Mutating a minibinder against a DUF6516 family protein

The target is a DUF6516 family protein from Bacillaceae.

Target sequence: MENRTYTDVHKLLLPADLPSILEEYKDIFENYGDIYGKDKVYPRMKLTSNLLSVLFPLIEHPVYGKTGLLAIEKYKDEKVTKYMYHWKIIIPKKGKHKQHISAWGNDPHDAKNTPPELQFKSEPHHHHHIPGDWNKRQDNWDVWTLDDAFRFVAHFIRNGEEYKPD

Starting binder, the first template: GRRFRRSDLERIAASAPNRDGEPLSPEEQETFVSLAVDLLRALAREPISLRAVREAMRKLRARFSDRGIMELFRYYAELQ

Co-folded model of the target and the binder:
Amino acid sequence: MENRTYTDVHKLLLPADLPSILEEYKDIFENYGDIYGKDKVYPRMKLTSNLLSVLFPLIEHPVYGKTGLLAIEKYKDEKVTKYMYHWKIIIPKKGKHKQHISAWGNDPHDAKNTPPELQFKSEPHHHHHIPGDWNKRQDNWDVWTLDDAFRFVAHFIRNGEEYKPD
Amino acid sequence: GRRFRRSDLERIAASAPNRDGEPLSPEEQETFVSLAVDLLRALAREPISLRAVREAMRKLRARFSDRGIMELFRYYAELQ
């Protein structure tokens, strides 16, 4: 059976599908970073020939406060070879702390200091970091592109819904 | 990173196709270069404004192929 793959219909634009992302999700960005002042999340972007790192500030969530989606993509031959999409609390509501909400990547987590039981063994190492415990990982074939990550996150941001993993 | 040069943008415009895959006229090339300058300036802002980037890309996409926009991003990345 054919697995879902990231479509090649748009070709990989460096960076990623940034034009489409900025247009499609414009309703959930915290004013694109154009508002200055206290308690604002500012976008960050680093782009080189083989790396994109972008922080997308998102509109306030009733439970989490001000969050951001951090996208890190590494390129080879105009294709994404490594990725990390990290939805995290940047400016928490009072009495809360910064923490990740959900994250997806393809890092094998096989560094020599990683205990064997925490190493991700499947190929191509697509995985999801479960909220509340960065070391809890599971296979992930639903979120492996920037658009997939935004589709997931946008649901919760648009509806004000707290993510409660099964 | 290095500052961008208009002559480099003119070279990109000279080889960029329109939305039908045809070469750009001299007038279209000048428009492409003008909008490319806007995009590169938006990308270089500190802090970056994602609104400025989106608007610059929207203007380029309205008239020119995504290949031209991709070449502008490649050029920008090479300057870094």

All structures and binding effects described here are computed, and none has been measured.

Problem: What does the binder mutation A52P do?

Solution: The modelled interaction gets much weaker. A52, early in helix 3, has no steady target contact, yet with proline the binder cannot be placed reliably. Proline lacks a backbone NH and may distort this helix, which carries several contact residues.

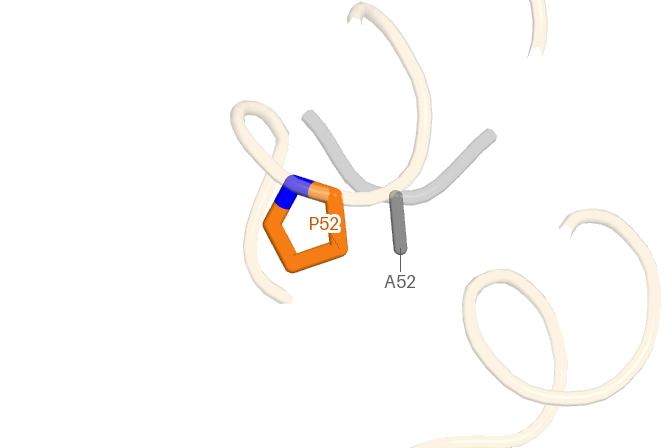
A52P, with no target residue near enough to draw; close-ups show old side chains in gray, new ones in orange and target residues in blue. In every panel, a dashed line is a polar contact in that particular model; the discussion ignores those that don't recur across predictions.

Problem: How does L43K+I48E compare with the template?

Solution: It ranks far lower, with no dependable binding pose. Binder L43, in helix 2, and I48, in the following loop, both rest against target M45, and I48 also meets target P43. Charges probably suit this nonpolar surface poorly, though either mutation could be responsible.

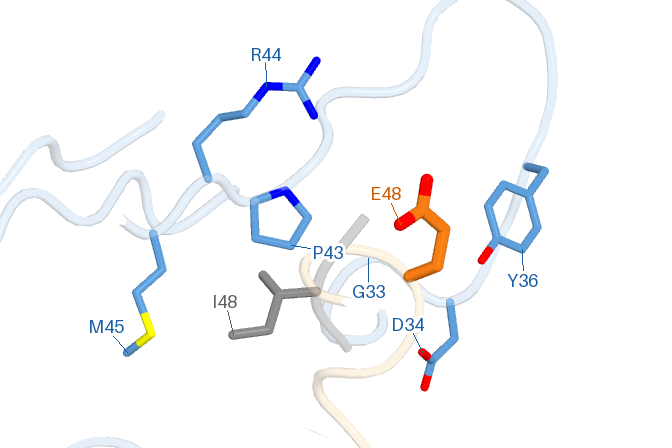
I48E, overlaid on the template's pose, near target P43, R44 and M45.

Problem: What is the effect of R54K+R61E in helix 3?

Solution: The predicted effect is strongly negative. Binder R54 lies against target L22, E23 and Y32 and forms a salt bridge with E23, while R61 touches target P19. The variant has no well-defined pose, and this step cannot separate the shortening at 54 from the charge reversal at 61.

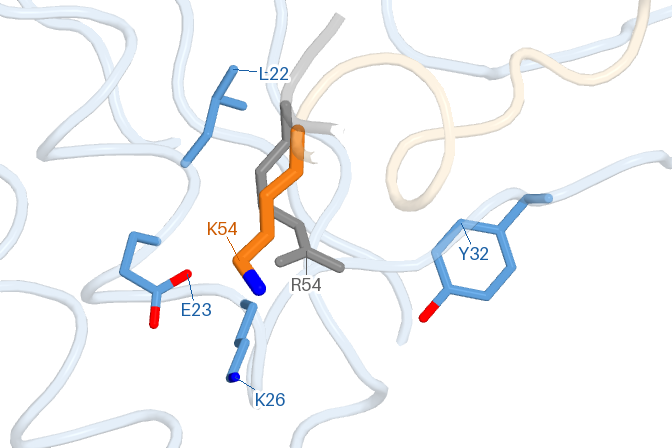
R54K beside target L22, E23, K26 and Y32.

Problem: What happens with F73E in helix 4?

Solution: It is predicted to be highly deleterious. The binder's phenylalanine sits among target P15, L18 and L47, and glutamate leaves the docking uncertain. Burying a carboxylate among nonpolar groups, away from water, is the likely cost.

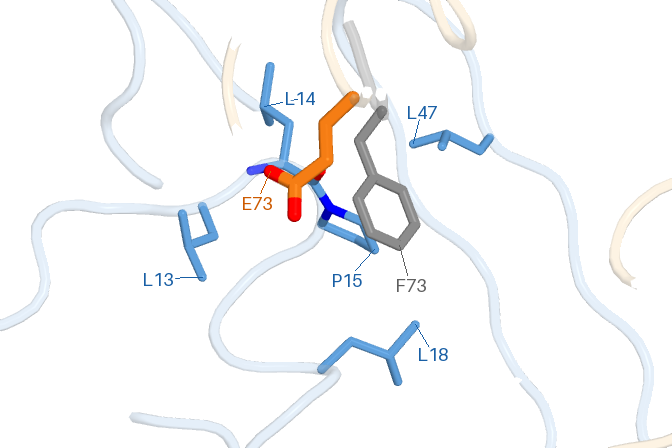
F73E, superimposed on the template's pose, with target L13, L14, P15, L18 and L47.

Problem: How does I48P+A77P fare?

Solution: The modelled interaction weakens sharply, and no credible pose remains. In the template, I48 covers target P43 and M45, and A77 meets target L47 and T48. Proline could reshape the loop at 48, disrupt helix 4 at 77, or both.

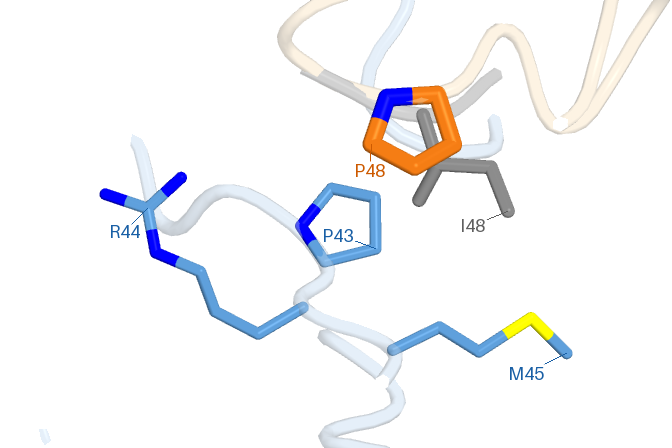
I48P, placed on the template's pose, by target P43, R44 and M45.

Problem: Where does L43F+E46D rank?

Solution: Far below the template, with the binder's position unresolved. Binder L43 touches target M45, whereas loop residue E46 has no lasting target contact. A larger ring might crowd the site, or aspartate might alter the loop, but the contacts do not settle it.

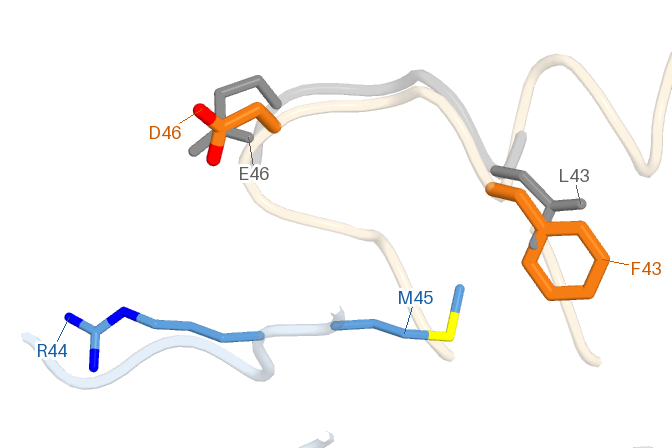
L43F+E46D with target R44 and M45.

Problem: What does R54K do alone?

Solution: The predicted effect is strongly negative, so this mutation is enough to lose a reliable pose without R61E. Lysine keeps the positive charge but is shorter and lacks the flat guanidinium group. Arginine's shape may be what lets it bridge to target E23 while lying against L22 and Y32, despite the like charge of target K26 nearby.

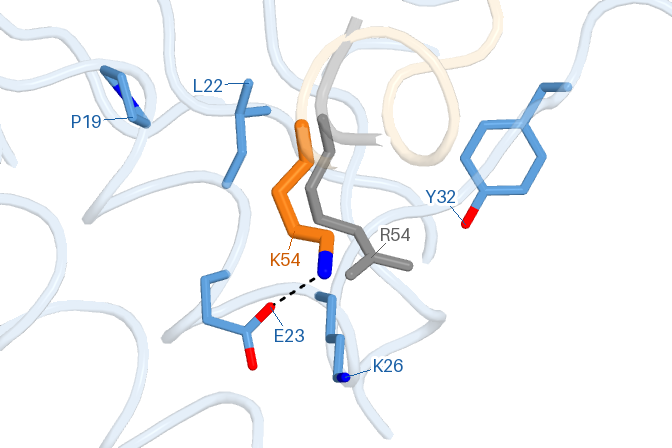
R54K with target P19, L22, E23, K26 and Y32.

Problem: What follows from P47L in the loop before helix 3?

Solution: The design ranks much lower. Binder P47 leans on target Y36, and leucine, although also nonpolar, yields no convincing complex. Proline's rigid backbone may help hold the loop in shape.

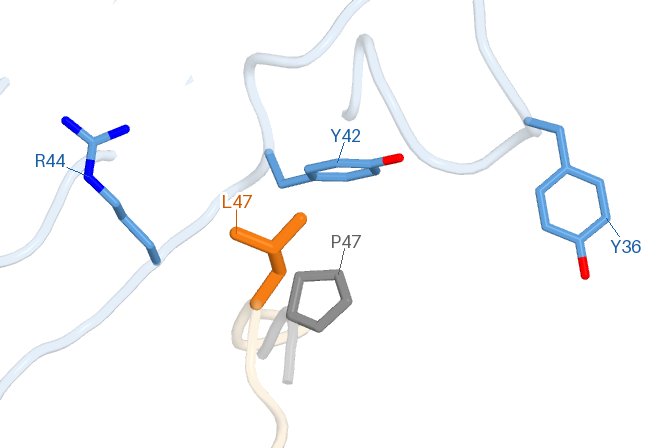
P47L near target Y36, Y42 and R44.

Problem: What is the effect of I48L+M70T?

Solution: The modelled interaction gets stronger, and this variant becomes the template. Binder residue 48 keeps target P43 and trades M45 for R44. In helix 4, M70 touched target L13, whereas T70 touches P15. Leucine keeps the loop nonpolar with different branching, and the smaller threonine may let the helix settle differently, but neither can be credited alone.

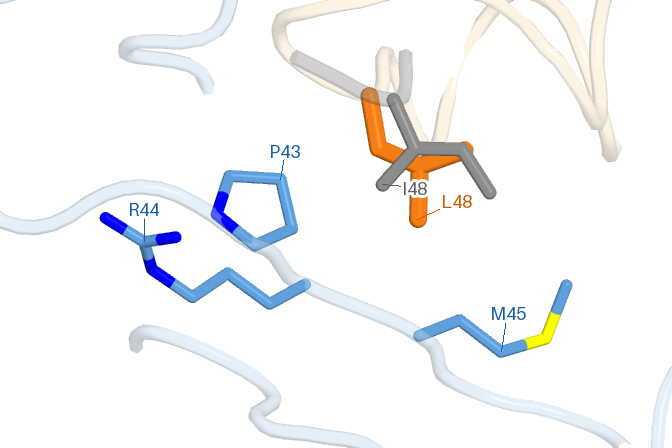
I48L against target P43, R44 and M45.

Problem: How does P47S+L48S compare with this template?

Solution: It is predicted to be very deleterious. Binder P47 meets target Y36, and L48 meets target P43 and R44, but with two serines no pose is trustworthy. The pair probably costs both loop stiffness and nonpolar surface.

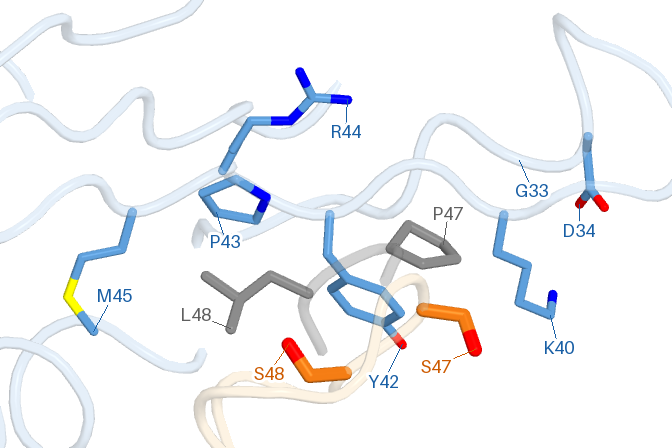
P47S+L48S with target residues including D34, Y42, P43, R44 and M45.

Problem: What does P47R do?

Solution: It ranks lower, so proline stays. Binder residue 47 gives up target Y36 for a salt bridge with D34 and contact with Y42. Binder L48 also gains a backbone hydrogen bond to target P43, and L50 gains contact with target F56. These additions do not explain the decline, which may reflect the loss of proline's rigidity.

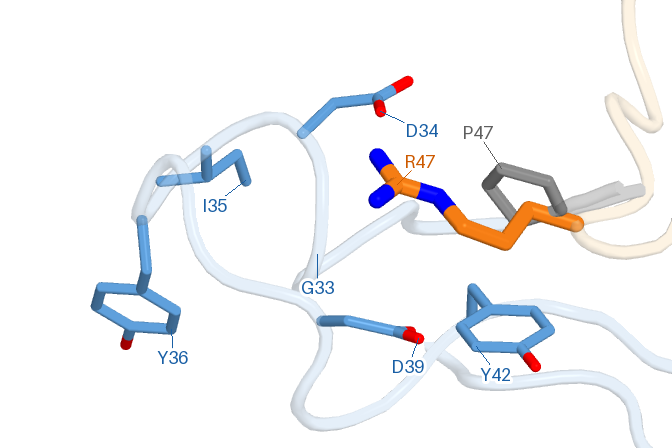
R47 from P47R among target residues including D34, Y36 and Y42.

Problem: How does D20R+F73T fare?

Solution: The predicted effect is positive, and both mutations join the template. Binder loop residue 20 makes no steady target contact before or after. F73 had been touching target L14, P15, L18 and L47, and T73 keeps only P15. Elsewhere, binder P47 moves from target Y36 to Y42, L50 picks up target F56, and L43 loses target M45.

A small, uncharged residue at 73 may let the binder reseat without the penalty suspected for glutamate. The ring is evidently dispensable here, though the gain could also come from D20R.

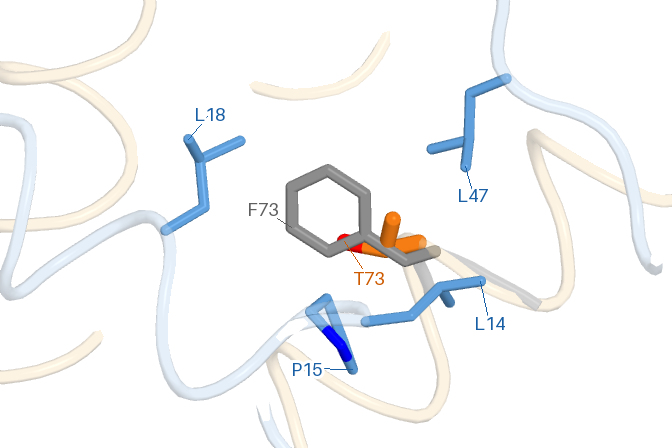
F73T with target L14, P15, L18 and L47.

Problem: What happens with V53L+R63P, both in helix 3?

Solution: The modelled interaction gets far weaker, leaving no settled pose. Binder V53 contacts target L22, while R63 has no steady partner on the target. Proline could damage the helix even away from the interface, but this step alone cannot assign the loss.

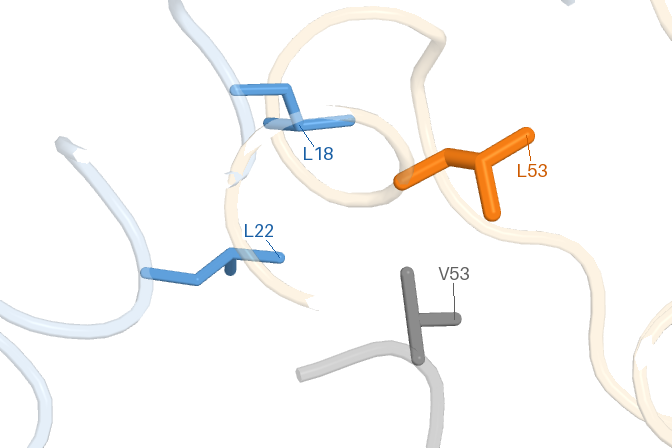
V53L, overlaid on the template's pose, next to target L18 and L22.

Problem: What does V53L do by itself?

Solution: It is predicted to be beneficial and is carried forward. Like valine, L53 rests on target L22. Leucine reaches farther and favors helices more, so it may fit the same contact more snugly. This points to R63P as the cause of the previous loss.

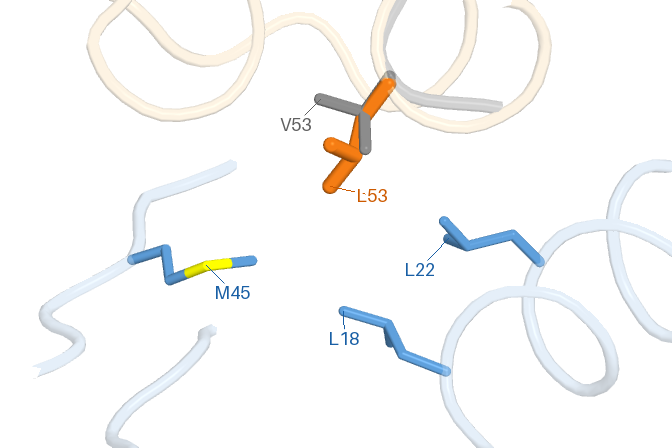
V53L with target L18, L22 and M45.

Problem: Where does R54P+Q80E rank?

Solution: Much lower, and the binder no longer docks convincingly. In the template, R54 lies along target L22, E23 and K26, still bridging to E23, and the terminal Q80 touches target T48. Proline removes the bridge and probably bends helix 3. Since even lysine fares poorly at 54, R54P is the likelier cause, although Q80E is not tested alone.

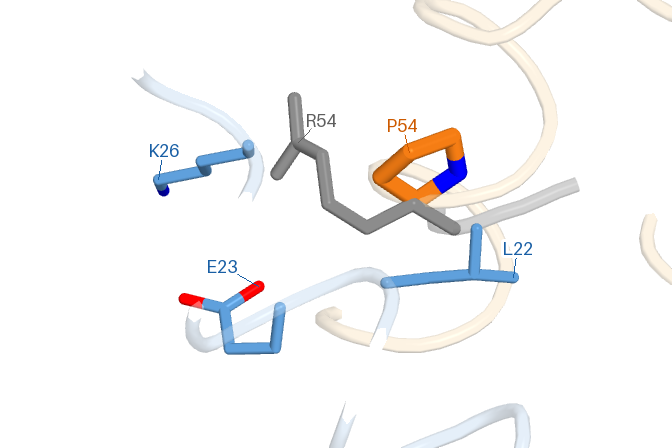
R54P beside target L22, E23 and K26.

Problem: What is the effect of L50N at the start of helix 3?

Solution: The predicted effect is strongly negative. Binder L50 nestles among target F29, P43 and F56, and asparagine gives no reliable pose. Its polar amide would probably lack hydrogen-bond partners in this hydrophobic pocket.

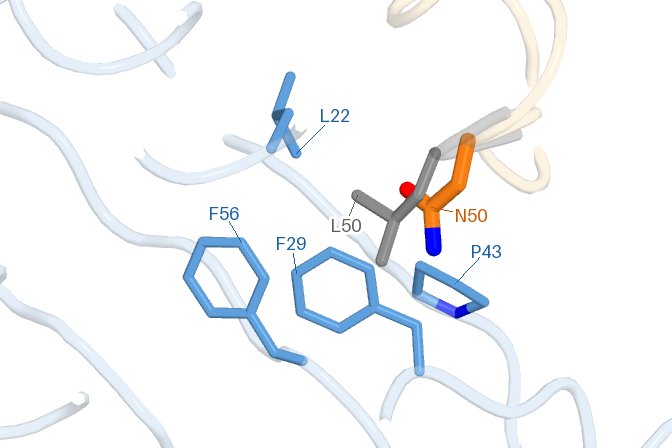
L50N, superimposed on the template's pose, with target L22, F29, P43 and F56.

The best design carries D20R+I48L+V53L+M70T+F73T. It ranks far higher than the starting binder, and its interface is predicted with confidence.

Its sequence is: GRRFRRSDLERIAASAPNRRGEPLSPEEQETFVSLAVDLLRALAREPLSLRALREAMRKLRARFSDRGITELTRYYAELQ

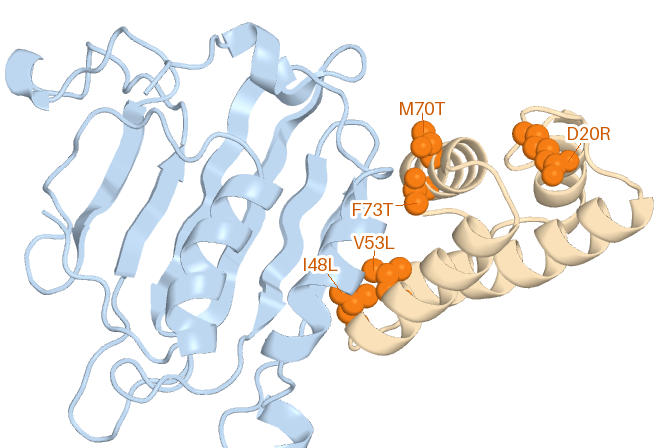
The whole final complex, with the target pale blue, the binder pale orange and side chains that differ from the start as orange spheres.

For this target, the predictions favor a nonpolar center on the binder: L48 against target P43, R44 and M45, L50 among target F29, P43 and F56, and leucine over valine at 53 against target L22. They favor proline at binder 47, beside target Y42, and arginine at binder 54, paired with target E23.

Further contacts are present in the model, though their individual worth is untested. Binder M57, R61 and I69 gather around target P19, with R61 hydrogen-bonding to target S20. Binder R74 pairs with target E78, and Y76, A77 and Q80 cover target L47 and T48. Threonine is accepted at binder 70 and 73, each introduced alongside another mutation.

The predictions disfavor asparagine at 50, glutamate at 73, lysine at 54 and replacing P47, even for a new salt bridge. Variants with charged or polar residues at 48, or new prolines in helices 3 and 4, also rank far lower, though most of those carry a second mutation.